# Fitting a helical minibinder to a bacterial hydrolase

How does a binder cover a greasy surface that is studded with charges? This site on L-2-amino-thiazoline-4-carboxylic acid hydrolase mixes leucines, isoleucines and aromatic rings with lysines and arginines. Burying hydrocarbon pays, but burying a charge without a partner costs.

Target sequence: MTIEKGKEIPWEKQREMLIDKYALKLPQLLQSLIELYGKDKGKEIYEKIFEVNFQKRSAQFKGKDVGDIMMAEVNIFPTFGWKIWVDKKEENGEPVWYEHLEVCPHFEATKKYKMSDPCEAICDMDCVMGEKYKVAKWQRVKHMPSGDNECCFRITRFK

Starting binder, 88 residues, our first reference: MKRRRRRRRNRRLRRLLRKAREFGENSNSEDDLIEMLMRLFVNFFDFIFSPDPDDWDEYIEDVEEFVEVLSEVIDMVLEKLRRRARRR

This is the structural model for those sequences.
Amino acid sequence: MTIEKGKEIPWEKQREMLIDKYALKLPQLLQSLIELYGKDKGKEIYEKIFEVNFQKRSAQFKGKDVGDIMMAEVNIFPTFGWKIWVDKKEENGEPVWYEHLEVCPHFEATKKYKMSDPCEAICDMDCVMGEKYKVAKWQRVKHMPSGDNECCFRITRFK
Amino acid sequence: MKRRRRRRRNRRLRRLLRKAREFGENSNSEDDLIEMLMRLFVNFFDFIFSPDPDDWDEYIEDVEEFVEVLSEVIDMVLEKLRRRARRR
């Protein structure tokens, strides 16, 4: 395929456009399924699709703490438009992680293109699936769509 | 070595996209269409989250091409689901 004859777009702008495209895909899928099947059935189908990908990813967490894995992998996220950091603490003798999302490409893209906020398709699904597969508990403690300056999740172990 | 891994991944993805286009031309059940969406999204995320900083410019060009084609195929599958829903 040739990409000639169009307007030249700087690589930084091309990257922004690509980030927007991927950041919108899951929210768009959820919205389409809800329009097709109604809220309950559409969300059920969406969860089934998300669950397949979650199970594949969650296999890497067996015998490990999700919070530690996220701390080790934070360097990848800026490539895809996130600004994330993870803070590990101890509360009542147990490890606790605070996942801070100062920039979320899903929120930025849905805002830019005037869509509903993306959280039902993305972070809410991680919370639901984390509970279902006993991978980790994510508790939302700050939420940018609700007016906070970041999203933040408190991550704890099961048991 | 890095170039060989990328070429293998690109061939696998193009093969999936061709299979998905052929799949879209046939009469398919709702379950088959949902399964195709699952496959497409798994490969979409695997492809997007496999960056190679040493080949950043080439990676961006590859990503642009594949995101465009993959988005087209996803939209085709969703349109088939919309047509089935309108018949109910």

All structures and binding effects here are computed, not measured.

## L78T

Binder L78, in helix 3, rests against target S32. If the binder carried L78T, would binding get stronger?

Prediction: No, it would weaken.

No reliable binding pose emerges. Threonine is shorter and more polar, probably a poor match for the leucines around target S32.

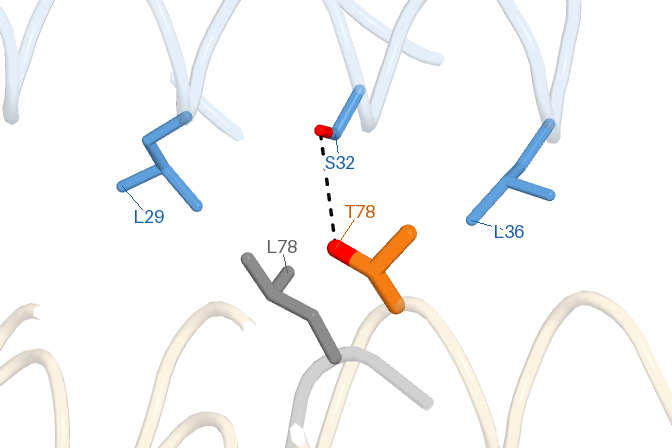
L78T beside target L29, S32 and L36, with the old side chain gray, the new one orange and the target's residues blue. The close-ups each come from a single predicted structure, whose polar contacts are dashed; some don't hold up in repeat predictions, and the text doesn't count them.

## I34L/F45W/E68L/L81V

In helix 2, binder I34 contacts target I45 and F45 contacts target L26. In helix 3, E68 pairs with target K21, and L81 grazes target L36 and Y37. Does this set improve binding, or is it a liability?

Prediction: It's a liability.

The pose is uncertain. Leucine cannot keep the salt bridge, and tryptophan may crowd its neighbors, but neither effect is isolated.

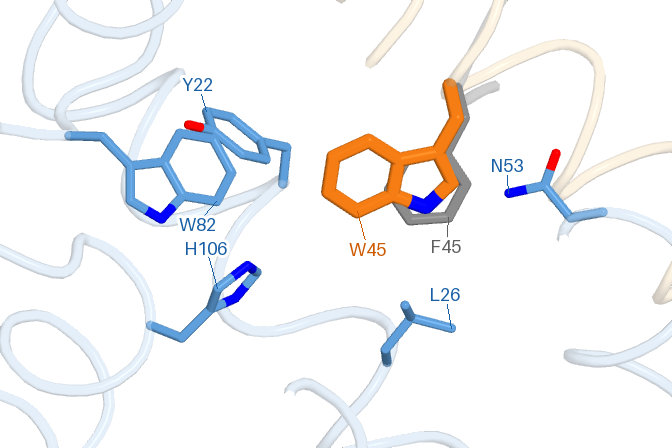
F45W, laid onto the earlier design's pose, near target Y22, L26 and N53.

## L78E

Return to binder L78, against target S32. In which direction does L78E push binding?

Prediction: Downward.

Again the binder has no dependable placement. A carboxylate is probably costly to bury among leucines.

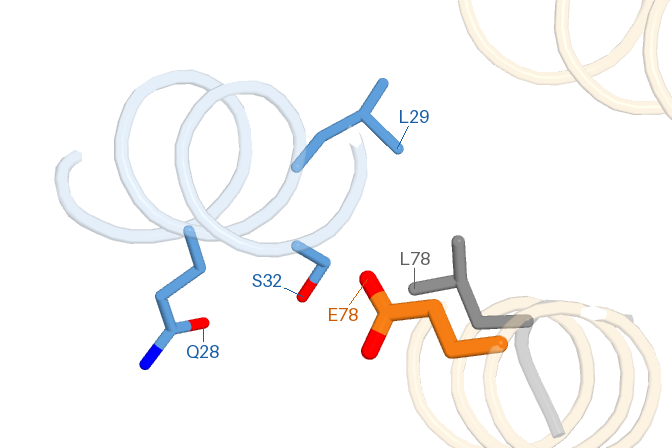
L78E with target Q28, L29 and S32.

## L37Y/P51V/L81I/R82T

Binder L37 meets target I49, loop residue P51 meets target T79 and F80, L81 brushes target L36 and Y37, and R82 lies against that leucine. Would these edits strengthen binding?

Prediction: No, they would weaken it.

Without a trustworthy pose, contacts cannot tell us which edit is responsible.

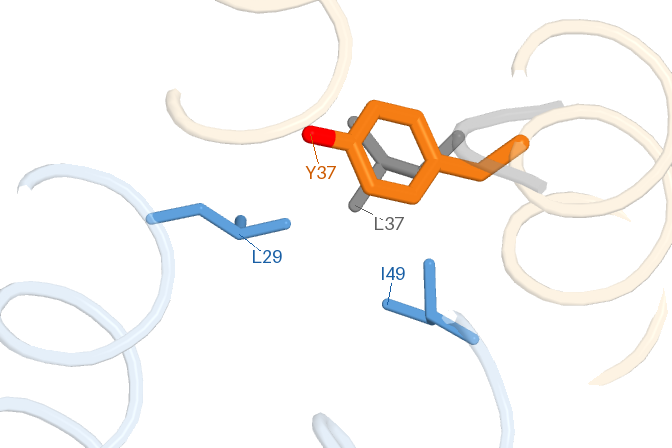
L37Y with target L29 and I49.

## L81F

Binder L81 only skims target L36 and Y37. Is L81F an improvement or a liability?

Prediction: A liability.

The complex is not confidently modelled. Perhaps this edge of the site cannot accommodate a rigid ring.

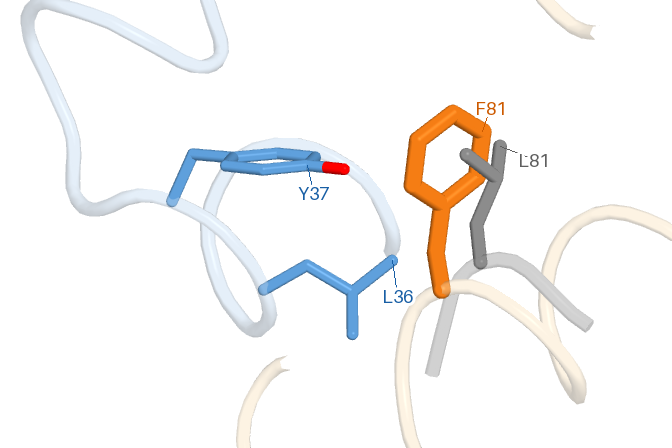
L81F with target L36 and Y37.

## I48V/E61K/D75E/R82S

Binder I48 sits against target Y22 and F80, and R82 against target L36. E61 and D75 have no lasting target contacts. Which way does this set push binding?

Prediction: Downward.

No convincing pose results. Shortening both contacting side chains may sacrifice packing, though the charged edits could also matter.

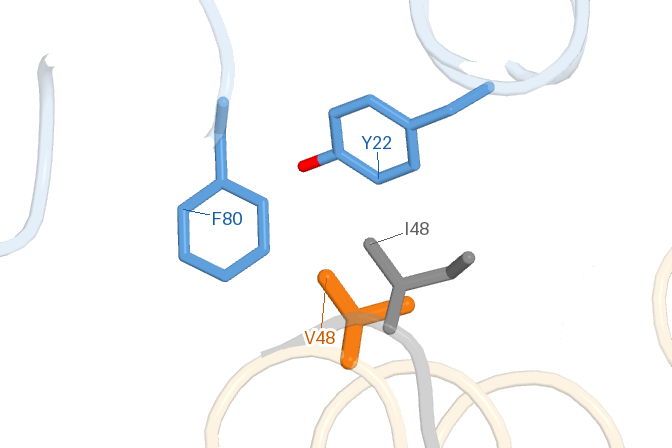
I48V with target Y22 and F80.

## M38A/D52R/D57K/L78F

Binder M38 contacts target K48, I49 and V52. D52 has no regular partner, D57 grazes target W11, and L78 meets target S32. With these edits, would binding get stronger?

Prediction: Yes, it would, and this design becomes the reference.

F78 reaches target L29, S32 and L33, while A38 retains I49 and V52. R52 and K57 only brush target T79 and W11, respectively. The ring's wider hydrophobic contact is a plausible contributor, but the edits arrive together.

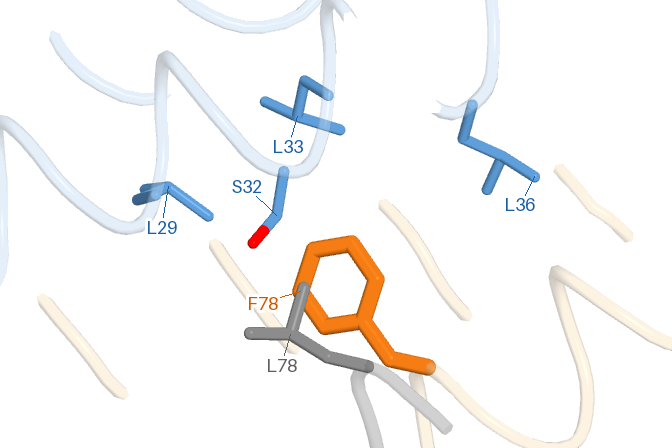
L78F with target L29, S32, L33 and L36.

## F41Y/R82N

Binder F41, in helix 2, lies across target K25, L26 and L29, and R82 contacts target L36. Does this pair help or hurt?

Prediction: It hurts binding.

Y41 loses target K25, while N82 keeps L36. A hydroxyl among leucines may be unfavorable, although R82N could share the cost.

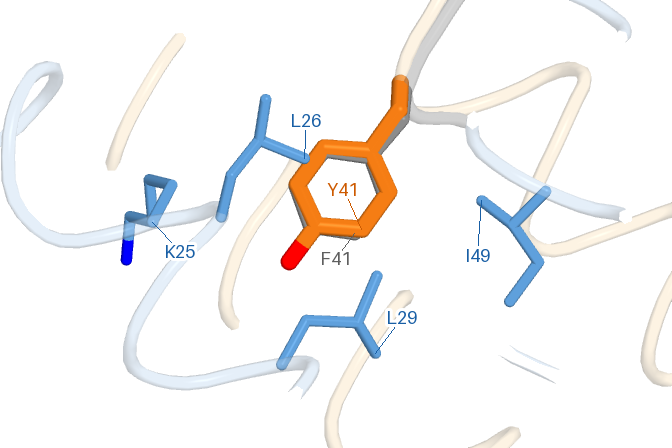
F41Y with target K25, L26, L29 and I49.

## P51I/M76L

In the current reference, neither binder P51 nor M76 holds a consistent target contact. In which direction does P51I/M76L push binding?

Prediction: Upward, making this the reference.

I51 lightly touches target F80, and L76 stays off the target. Elsewhere, binder W56 gains target R15, and I60 gains Q14 and R15. Replacing the loop's proline may let helix 3 settle closer, but either edit could contribute.

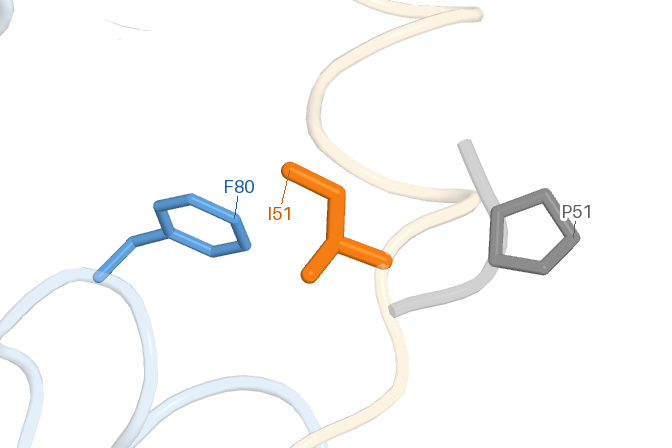
P51I with target F80.

## L81I

Binder L81 still just grazes target L36 and Y37. Would L81I alone strengthen binding?

Prediction: No, it would weaken it.

I81 contacts target L36, but binder E30 trades its hydrogen bond to target Y37 for a salt bridge with target K41, and binder V42 loses target V52. As with phenylalanine, a different shape here may unsettle the surrounding fit.

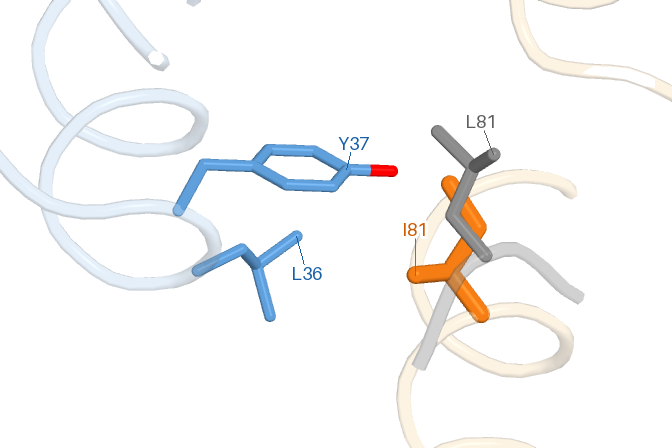
L81I with target L36 and Y37.

## V42Q

Binder V42, in helix 2, touches target V52, N53 and K56. Does V42Q improve binding, or is it a liability?

Prediction: Neither; it's about neutral, and the reference stays.

Q42 keeps only K56. This partly polar neighborhood apparently tolerates either side chain.

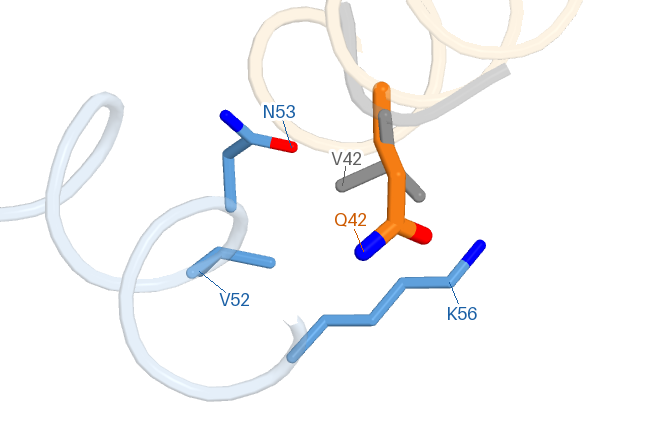
V42Q with target V52, N53 and K56.

## V67E

Binder V67, in helix 3, leans on target K21. Which way does V67E push binding?

Prediction: Upward, and we carry it forward.

E67 lies along target L18, K21, Y22 and K25, forms a salt bridge with K25, and hydrogen-bonds through its backbone to Y22. Binder F47 and I48 also gain that tyrosine. Glutamate probably suits this spot because its stem can pack while its charge finds a partner.

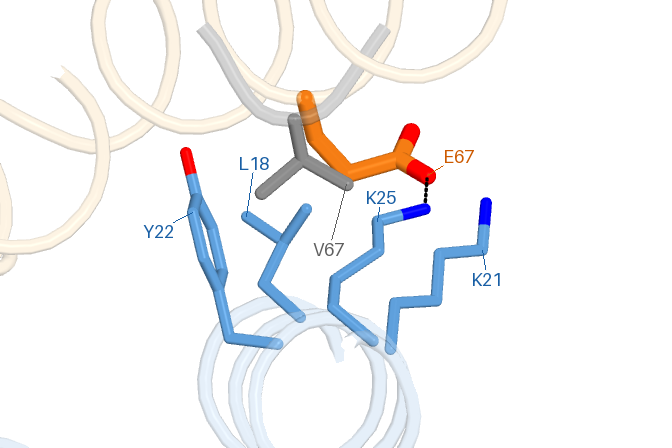
V67E with target L18, K21, Y22 and K25.

## F41Y/F45M/K57A/I60K

Binder F41 covers target K25, L26 and L29, and F45 meets target L26 and N53. K57 contacts target W11, and I60 contacts target Q14, R15 and L18. Would this set make binding stronger?

Prediction: No, it would make it far weaker.

Y41 and A57 keep their partners, but M45 shifts to target Y22. K60 leaves R15 and L18, touching W11 and hydrogen-bonding to Q14. Lost hydrophobic packing and a positive charge near R15 are likely costs, though neither is isolated.

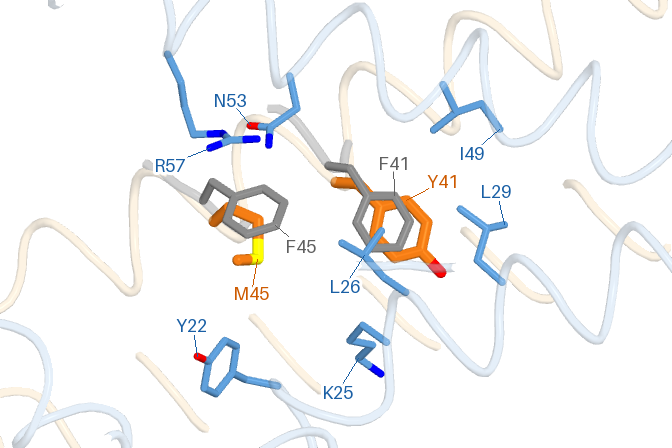
F41Y and F45M with target Y22, K25, L26, L29, I49, N53 and R57.

## F78Y

Binder F78 now spans target L29, S32, L33 and L36. Is F78Y an improvement or a liability?

Prediction: It's a liability.

Y78 loses L33 and L36. Together with the threonine and glutamate designs, this suggests a patch that disfavors polar groups, even on a ring.

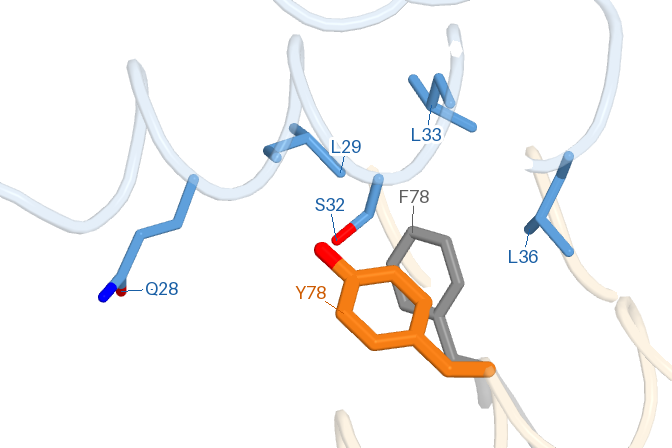
F78Y with target Q28, L29, S32, L33 and L36.

## S71Y

Binder S71, in helix 3, hydrogen-bonds to target K25. In which direction does S71Y push binding?

Prediction: Sharply downward.

Y71 finds no stable partner, and binder F47 and I48 lose target Y22. The bulky ring probably disturbs neighboring packing as well as forfeiting the hydrogen bond.

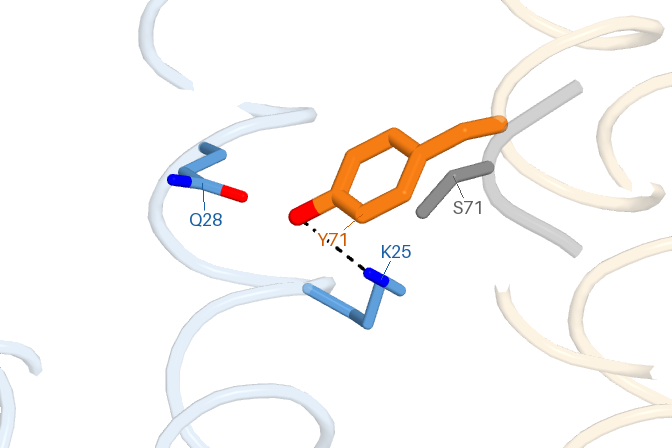
S71Y with target K25 and Q28.

## A38M

Binder A38, in helix 2, touches target I49 and V52. Would restoring methionine with A38M strengthen binding?

Prediction: No, binding would stay about the same, so alanine remains.

M38 regains target K48, while target I49 exchanges contact with binder I34 for F41. The position seems tolerant, suggesting that M38A contributed little earlier.

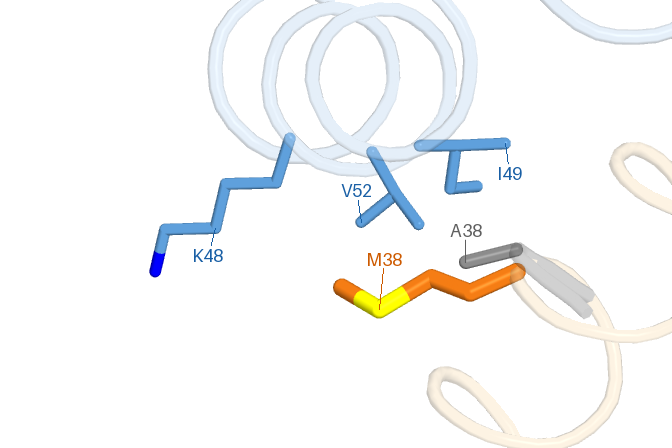
A38M with target K48, I49 and V52.

## What does this target want?

The best design carries M38A/P51I/D52R/D57K/V67E/M76L/L78F. It is predicted to bind far better than the start, with a confidently modelled interface.

Final sequence: MKRRRRRRRNRRLRRLLRKAREFGENSNSEDDLIEMLARLFVNFFDFIFSIRPDDWKEYIEDVEEFEEVLSEVIDLVFEKLRRRARRR

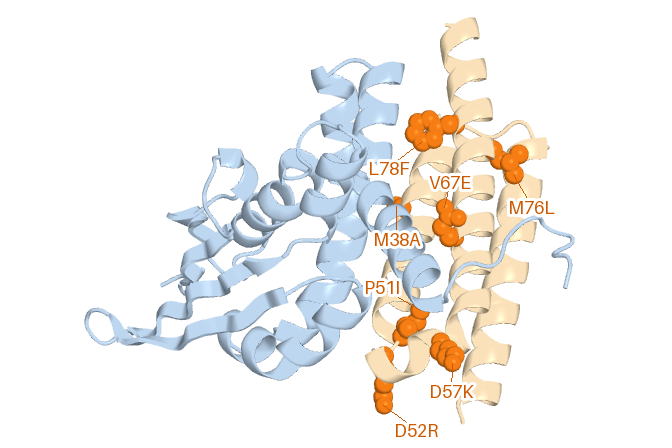
The final complex, with the target pale blue, the binder pale orange and side chains that differ from the start as orange spheres.

The predictions favor a hydrophobic core. Binder F41, F44, F45, F47 and I48 cover the region around target Y22, L26 and L29, while I34 and L37 meet target I49. At one end, binder W56 and I60 pack around target R15 and L18. At the other, phenylalanine at 78 suits target L29, L33 and L36.

They also favor polar groups with partners: binder glutamate at 67 and a small serine at 71 for target K25, D46 for target K56, and E30 for target Y37. Binder positions 38 and 42 tolerate the alternatives tried.

The predictions argue against polar side chains at 78, bulk at 71, and replacing leucine at 81 with phenylalanine or isoleucine. Tyrosine at 41 and lysine at 60 are also suspect, though they appear only alongside other edits.